The starting design was a 125-residue nanobody (VHH) directed at a ribbon-helix-helix domain-containing protein from Alphaproteobacteria.

Target sequence: MGVAELIKRSVTLRGHRTSVALEAAFWAALDEWAVRRGVPVAQLILDADLKRGSQGLASTLRVELLAAARRGELSPHKP

Starting design: QVQLVESGGGSVQAGGSLRLSCAASGKLPSDTMMGWFRQAPGKEREGVAALYVSSGVAYYADSVKGRFTVSLDNAKNTVYLQMNSLKPEDTALYYCAAGEDYYGFIGRVDGYAYWGQGTQVTVSA

Predicted complex (target, then binder):
């Protein structure tokens, strides 16, 4: 399999449209994290946007998702 | 505009199974969530099971976990609810819903803008 394709989703953050591009695996992880935490996906994206400083939003989300996985907050990869 | 058409409701004895279908028409964005809600007489409409269309990741209400399965057929643009081990408490009008807005939690009514007309499920003791 070659380089994973980026998938764009649009979200409005504090009144501004923002487009976020992540690989399918990261979108699935983000969706799962939202379900587990009982919050909207947009809330998780907003939280990352507010803490990222000069770092890119997609990069911040990937780092946050990796940390969540290491804390056991995401399911192991299984069917 | 998204239109939703439910089917598969009916009457069944406790312990039985039913499969609901919801065909969606129109253009569905990749950020769509779709799912099933139900309303019993005298009660508020509640989330049953839903999924994010792009990832297939699913939500289930605690009352149905292990008994119900939500799934998506991307080729047919159709969401299913497989309901096993049905109980009289599952009796309700079941609605298919779709949301384009990540601002609502997937299990709550307020995240959904498009609704079907509902299909009745009746489970007799």
């Amino acid at each position: 399999m070659g380089v994973a394709e980026l998938i764009k989703r649009s979200v409005t953050l504090r009144g501004h449209r923002t487009s976020v591009a992540l690989e399918a695996a990261f979108w699935a992880a983000l969706d799962e994290w939202a379900v587990r935490r009982g919050v909207p996906v947009a809330q998780l994206i907003l939280d990352a946007d507010l803490k990222r400083g000069s770092q890119g939003l997609a990069s911040t989300l990937r780092v946050e998702l990796l940390a969540a996985a290491r804390r056991g907050e995401l399911s192991p990869h299984k069917p | 505009q998204v239109q939703l058409v439910e089917s598969g409701g009916g009457s069944v004895q406790a312990g039985g199974s039913l499969r609901l279908s919801c065909a969606a028409s129109g253009k569905l964005p990749s950020d769509t969530m779709m799912g099933w809600f139900r309303q019993a007489p005298g009660k508020e409409r509640e989330g049953v099971a839903a999924l994010y269309v792009s990832s297939g990741v699913a939500y289930y209400a605690d009352s149905v976990k292990g008994r119900f399965t939500v799934s998506l057929d991307n080729a047919k643009n159709t969401v299913y609810l497989q309901m096993n081990s049905l109980k009289p408490e599952d009796t309700a009008l079941y609605y298919c819903a779709a949301g384009e807005d990540y601002y609502g939690f997937i299990g709550r009514v307020d995240g959904y803008a498009y609704w079907g007309q509902g299909t009745q499920v009746t489970v007799s003791a």

All structures and binding effects were predicted, not measured, and may be mistaken. Residues are numbered sequentially along each chain rather than by an antibody scheme.

The binder's CDR2 lay against a target helix, with Y52, S55, V57 and Y59 covering target A28, D31, E32 and V35, and Y52 also reaching target V41. Target R9, on a neighbouring strand, met binder D31, S54 and Y102. In CDR3, Y102 also rested on target V41 and A42, while F105 covered the target loop at G38 and V39.

In this binder, Y102->L was predicted to boost binding. Leucine gave up the tyrosine's hydrogen bond to target R9 but still lay against R9 and V41, and its backbone now hydrogen-bonded to that of target A42. Binder F105 also reached target V35. The smaller hydrophobic side chain may have let the main chains approach while keeping the site filled. This variant became the working design.

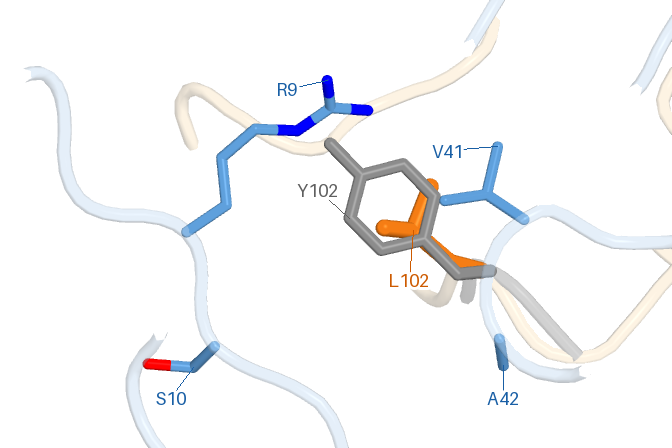
Y102->L is shown with the old side chain in gray, the new one in orange, and target R9, S10, V41 and A42 in blue. Here and below, any dashes link polar atoms that lie close in one sampled model; the discussion ignores those that don't recur across predictions.

Next, Y52->L + S54->Y + Y103->Q was examined. Predicted binding was greatly diminished by it. Previously, Y52 had bridged target D31 and V41, S54 had grazed target R9, and Y103 had touched target A42 and hydrogen-bonded to the backbone of T12. The variant could not be placed reliably on the target, and the loss could not be assigned to any one mutation.

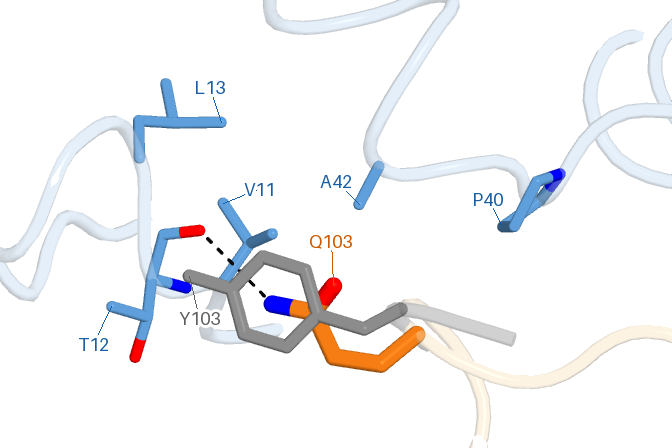
Y103->Q is shown near target V11, T12, P40 and A42.

The computed outcome of Y103->N was a gain in binding. Asparagine kept the hydrogen bond to the backbone of target T12 without the ring's contact with A42, and binder F105 traded target V35 for P40. A compact amide apparently sufficed at the edge of the strand, and may have let CDR3 settle more comfortably. The mutation joined Y102->L in the working design.

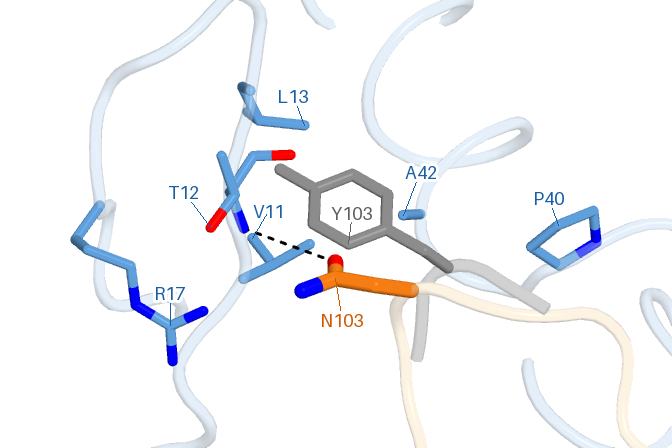
Y103->N is shown near target T12, R17, P40 and A42.

Modelled binding after Y52->F was on par with that of the working design. Phenylalanine sat against target D31 and V41 just as tyrosine had, suggesting that the hydroxyl was dispensable. Binder D101 lost a salt bridge to target R9, while binder D31 and N103 came to touch target R9 and A42, respectively. The variant was not adopted.

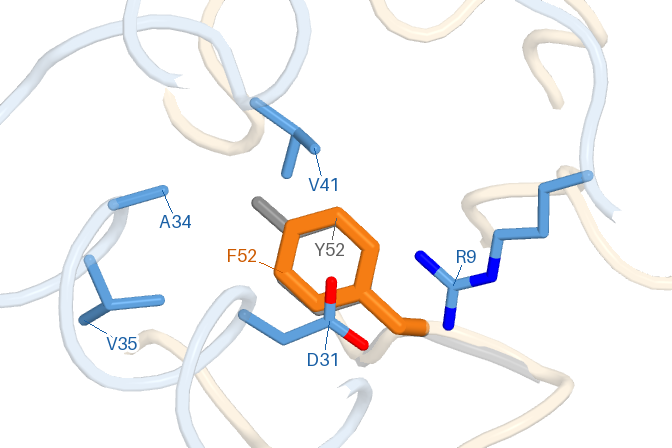
Y52->F is shown among target R9, D31, V35 and V41.

G104->V did not appreciably alter predicted binding. Like the glycine it replaced in CDR3, valine only brushed target P40, so its added bulk found little to bury. Binder S30, S54 and N103 gained contacts with the target, but the D101 salt bridge disappeared and L102 drew away from target R9 and V41. These shifts may have cancelled out, and glycine was retained.

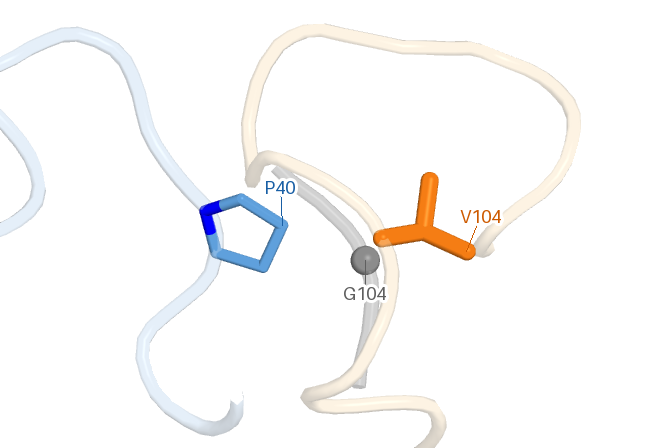
G104->V is shown beside target P40.

When L102->E was examined, computed binding was diminished. Leucine had nestled among target R9, V11 and V41 and made a backbone hydrogen bond with A42. Glutamate exchanged all of this for hydrogen bonds with target T12, and binder F105 left target P40. No salt bridge formed between the glutamate and R9, and the site seemed to prefer nonpolar bulk to a charge. Leucine stayed.

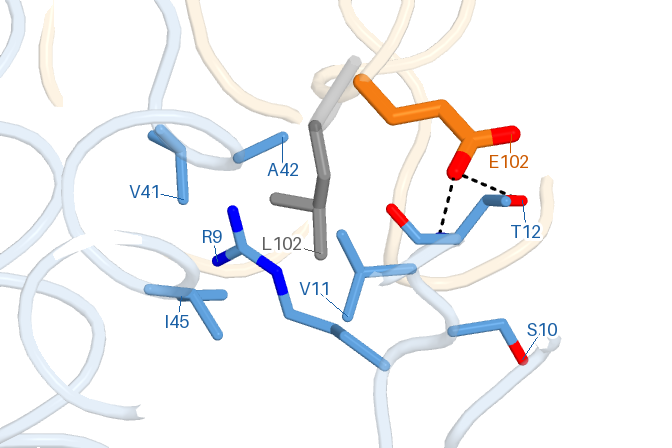
L102->E is shown among target R9, V11, T12, V41 and A42.

The predicted outcome of Y59->S was a large loss of binding. Serine still touched target V35, as tyrosine had, although binder V57 lost its contact with target A28. A broad ring probably covered the hydrophobic valine far better than a small polar group could, and may have steadied CDR2 along the helix. The variant was set aside.

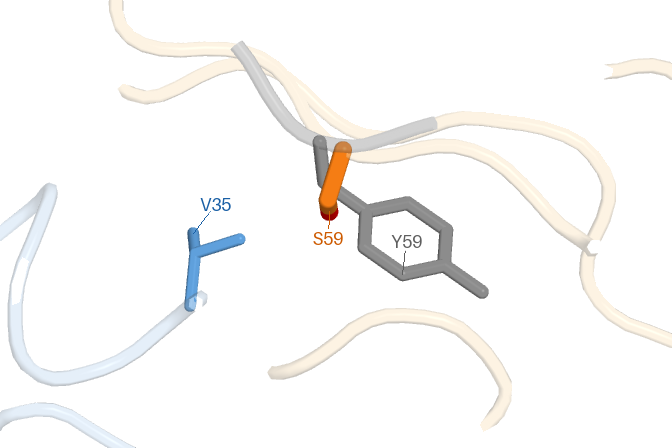
Y59->S is shown beside target V35.

Binding after E100->D + N103->Y + I106->L was expected to be far worse than that of the working design. Of these CDR3 residues, E100 had made no lasting target contact, N103 had hydrogen-bonded to the backbone of target T12, and I106 had skimmed target V35. No dependable bound arrangement emerged. Undoing the earlier gain at position 103 may have contributed, but its effect could not be separated from the others.

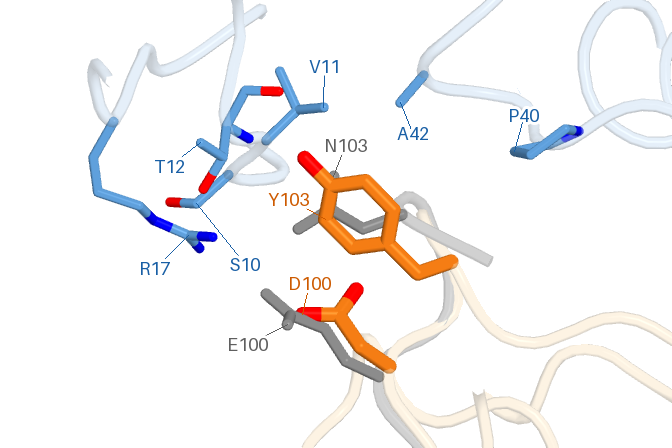
N103->Y and E100->D are shown overlaid on the earlier design's pose, with target S10, T12, R17 and A42.

In this binder, D31->P + G56->P + L102->M reduced predicted binding. Binder positions 31, in CDR1, and 56, in CDR2, had no stable target contact before or after, and methionine reproduced leucine's contacts. The D101 salt bridge was lost, while binder S54 and N103 gained contacts with target R9 and A42, respectively. The prolines may have strained their loops, but the contacts identified no clear cause, and none of the mutations was kept.

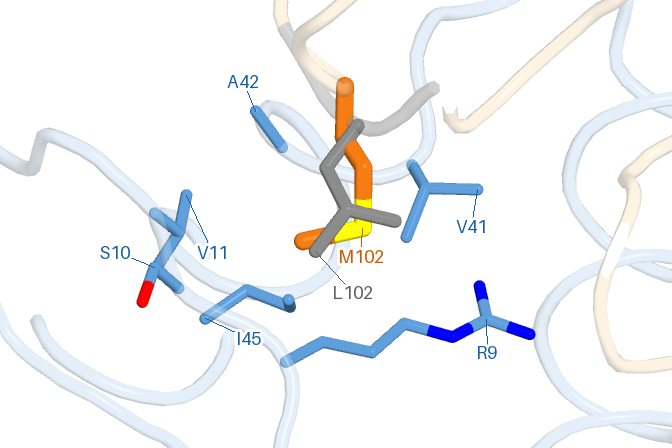
L102->M is shown among target R9, V11, V41 and A42.

I106->R was then examined, and modelled binding was sharply diminished by it. Where isoleucine had scarcely reached target V35, arginine lay against V35 and G38 and hydrogen-bonded to the V35 backbone. At target R9, binder D31 gained a contact and D101 lost its salt bridge. That bridge had also vanished in neutral variants, so the contacts did not explain the drop. One possibility was the cost of partly burying a charge. Isoleucine was retained.

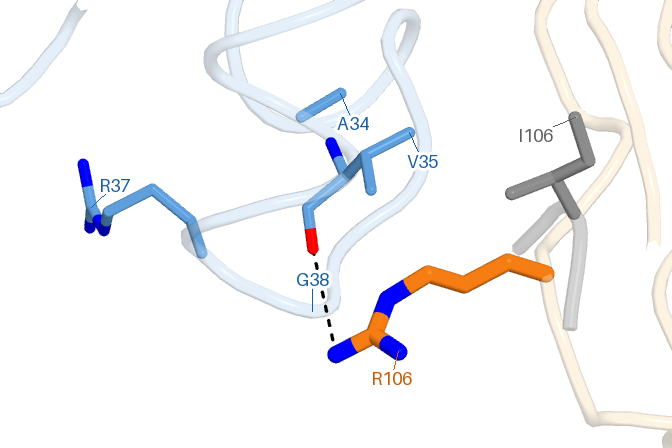
I106->R is shown near target A34, V35, R37 and G38.

The computed outcome of L102->V was a large loss of binding. Valine kept leucine's partners, target R9, V11, V41 and A42, and added packing against A42 and a backbone hydrogen bond with V41. Binder S54 and D101 also gained contacts with target R9. The contacts therefore offered no explanation, though a shorter, beta-branched side chain might have filled the site less well or constrained the loop. Leucine remained.

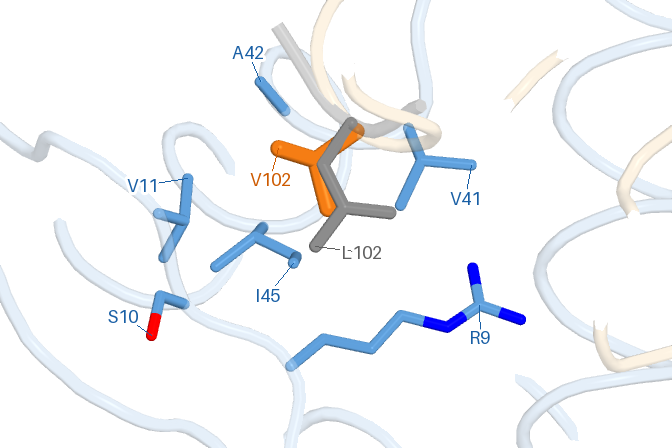
L102->V is shown among target R9, V11, V41 and A42.

Predicted binding after G56->R matched that of the working design. Neither glycine nor arginine engaged the target consistently, and the other contacts were unchanged. This CDR2 position presumably faced solvent, where a long charged side chain would cost little and offer little. The mutation was not carried forward.

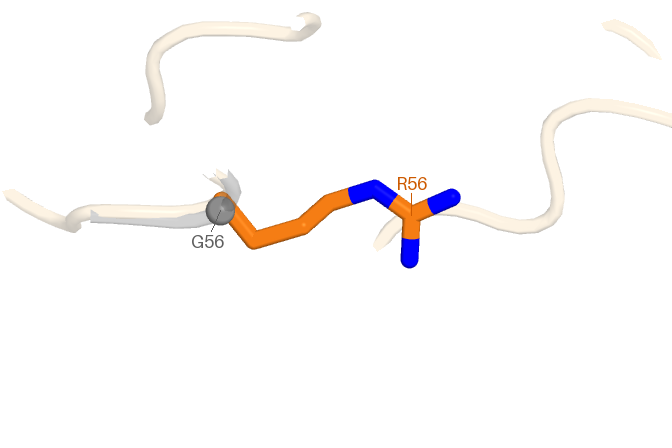
G56->R is shown with no target residue close enough to be drawn.

On its own, Y52->L was predicted to reduce binding severely. Tyrosine had spanned target D31 and V41, whereas the leucine variant yielded no trustworthy complex and was discarded. Since phenylalanine had been tolerated, the position appeared to need a flat aromatic ring, not merely a hydrophobic group. This mutation could also have accounted for the earlier loss with Y52->L + S54->Y + Y103->Q.

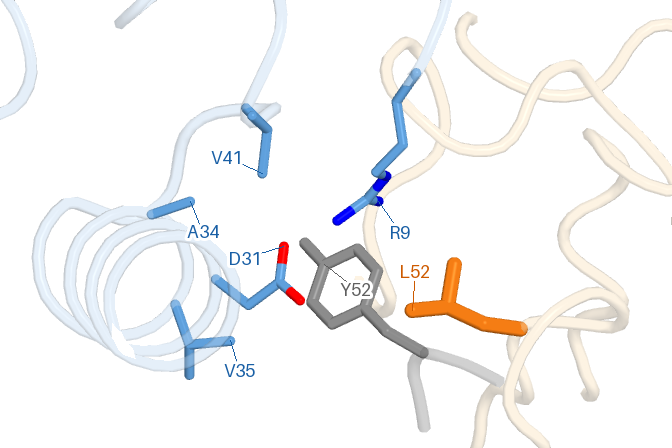
Y52->L is shown among target R9, D31, V35 and V41.

Next, P29->S + D31->N + Y52->F was examined. Predicted binding was enhanced by it. Binder position 29 still made no regular contact, and F52 preserved the ring's contacts with target D31 and V41. Unlike the aspartate, binder N31 lay against target R9 and hydrogen-bonded to the backbone of S10. Binder S30 gained hydrogen bonds with target K8 and R9, and binder S54 with R9, although the D101 salt bridge and the contact between L102 and target V41 were lost. Because Y52->F alone had been neutral, closer engagement of the strand by CDR1 was a plausible cause, but no single mutation could be credited. All three entered the working design.

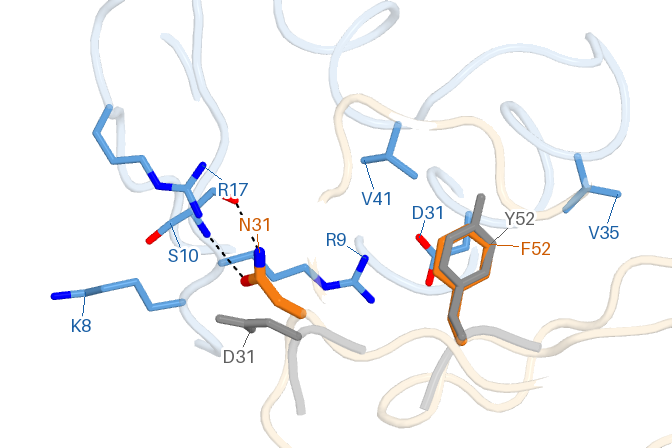
Binder mutations Y52->F and D31->N are shown with target K8, R9, S10, D31 and V41.

The modelled outcome of F52->L was a large loss of binding. Without the ring that had rested on target D31 and V41, the binder had no well-defined position. The new CDR1 contacts evidently could not compensate, and phenylalanine was kept.

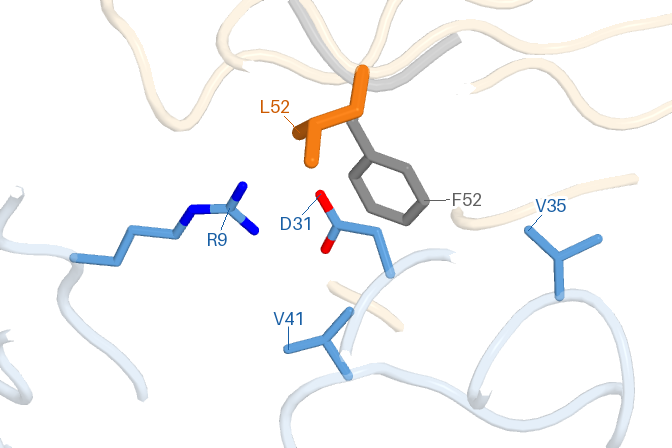
F52->L is shown overlaid on the earlier design's pose, with target R9, D31, V35 and V41.

Computed binding after F52->V + A58->G + Y59->H was far worse than that of the working design. V52 kept target D31 but exchanged V41 for R9, G58 lost alanine's marginal contact with target V35, and H59 extended from V35 to target D31 and E32. Binder S55 and I106 gained contacts, but V57 left target D31 and E32, and binder S30 lost its hydrogen bond to target R9. CDR2 seemed to have shifted on the helix. Removal of the ring at position 52 was a likely contributor, though it was not isolated here.

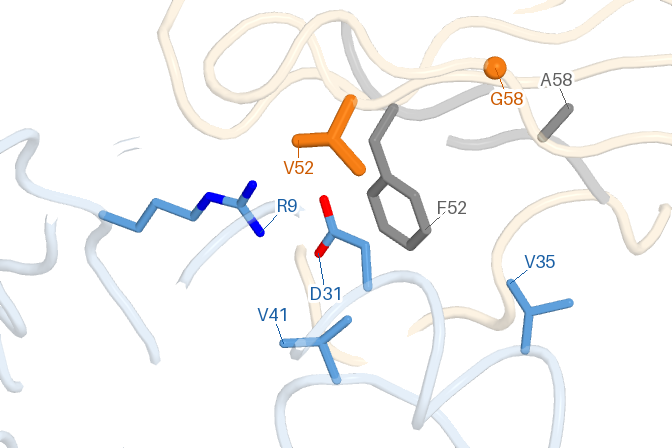
F52->V and A58->G are shown with target R9, D31, V35 and V41.

In this binder, V57->N was predicted to reduce binding greatly. Valine had lain across target A28, D31 and E32, and with asparagine no reliable complex was obtained. Despite its acidic residues, this patch probably presented mainly carbon atoms to position 57, which would suit valine better than a polar amide. The variant was set aside.

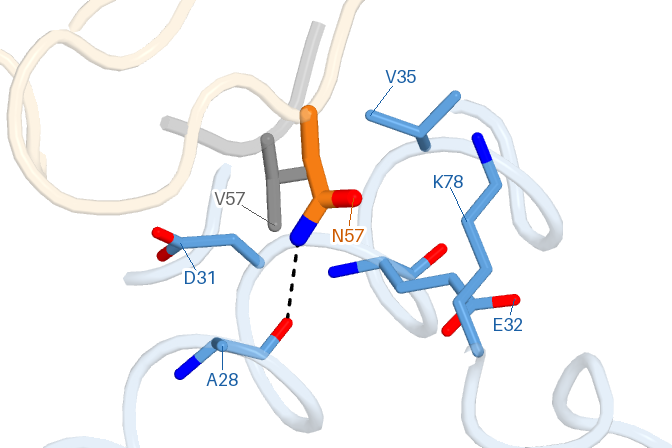
V57->N is shown near target A28, D31, E32 and V35.

The best design overall carried P29->S + D31->N + Y52->F + Y102->L + Y103->N. It was predicted to bind far better than the starting design, and its interface was modelled with confidence.

Final design: QVQLVESGGGSVQAGGSLRLSCAASGKLSSNTMMGWFRQAPGKEREGVAALFVSSGVAYYADSVKGRFTVSLDNAKNTVYLQMNSLKPEDTALYYCAAGEDLNGFIGRVDGYAYWGQGTQVTVSA

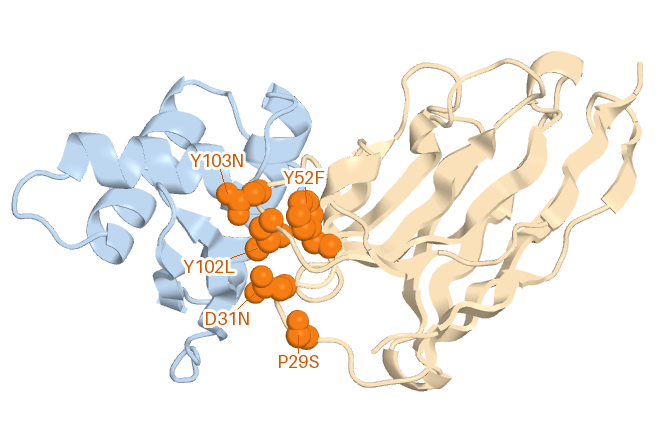
The final complex is shown with the target in pale blue, the binder in pale orange, and side chains that differ from the start as orange spheres.

Taken together, the predictions favoured a binder that covered the target helix with nonpolar surface and met the strand with small hydrogen-bonding groups. On the helix, this meant an aromatic ring at binder position 52, valine at 57 and tyrosine at 59. In CDR3, they favoured leucine at 102, against target R9 and V11, and asparagine at 103, beside the backbone of target T12, while the unvaried F105 covered the target loop. Binder S30, N31 and S54 engaged the strand from target K8 to S10, although their separate contributions were unresolved. Binder positions 56 and 104 tolerated arginine and valine, respectively, without benefit. The predictions argued against aliphatic replacements at 52, small polar residues at 57 or 59, glutamate or valine at 102, and arginine at 106, even where a substitution added contacts.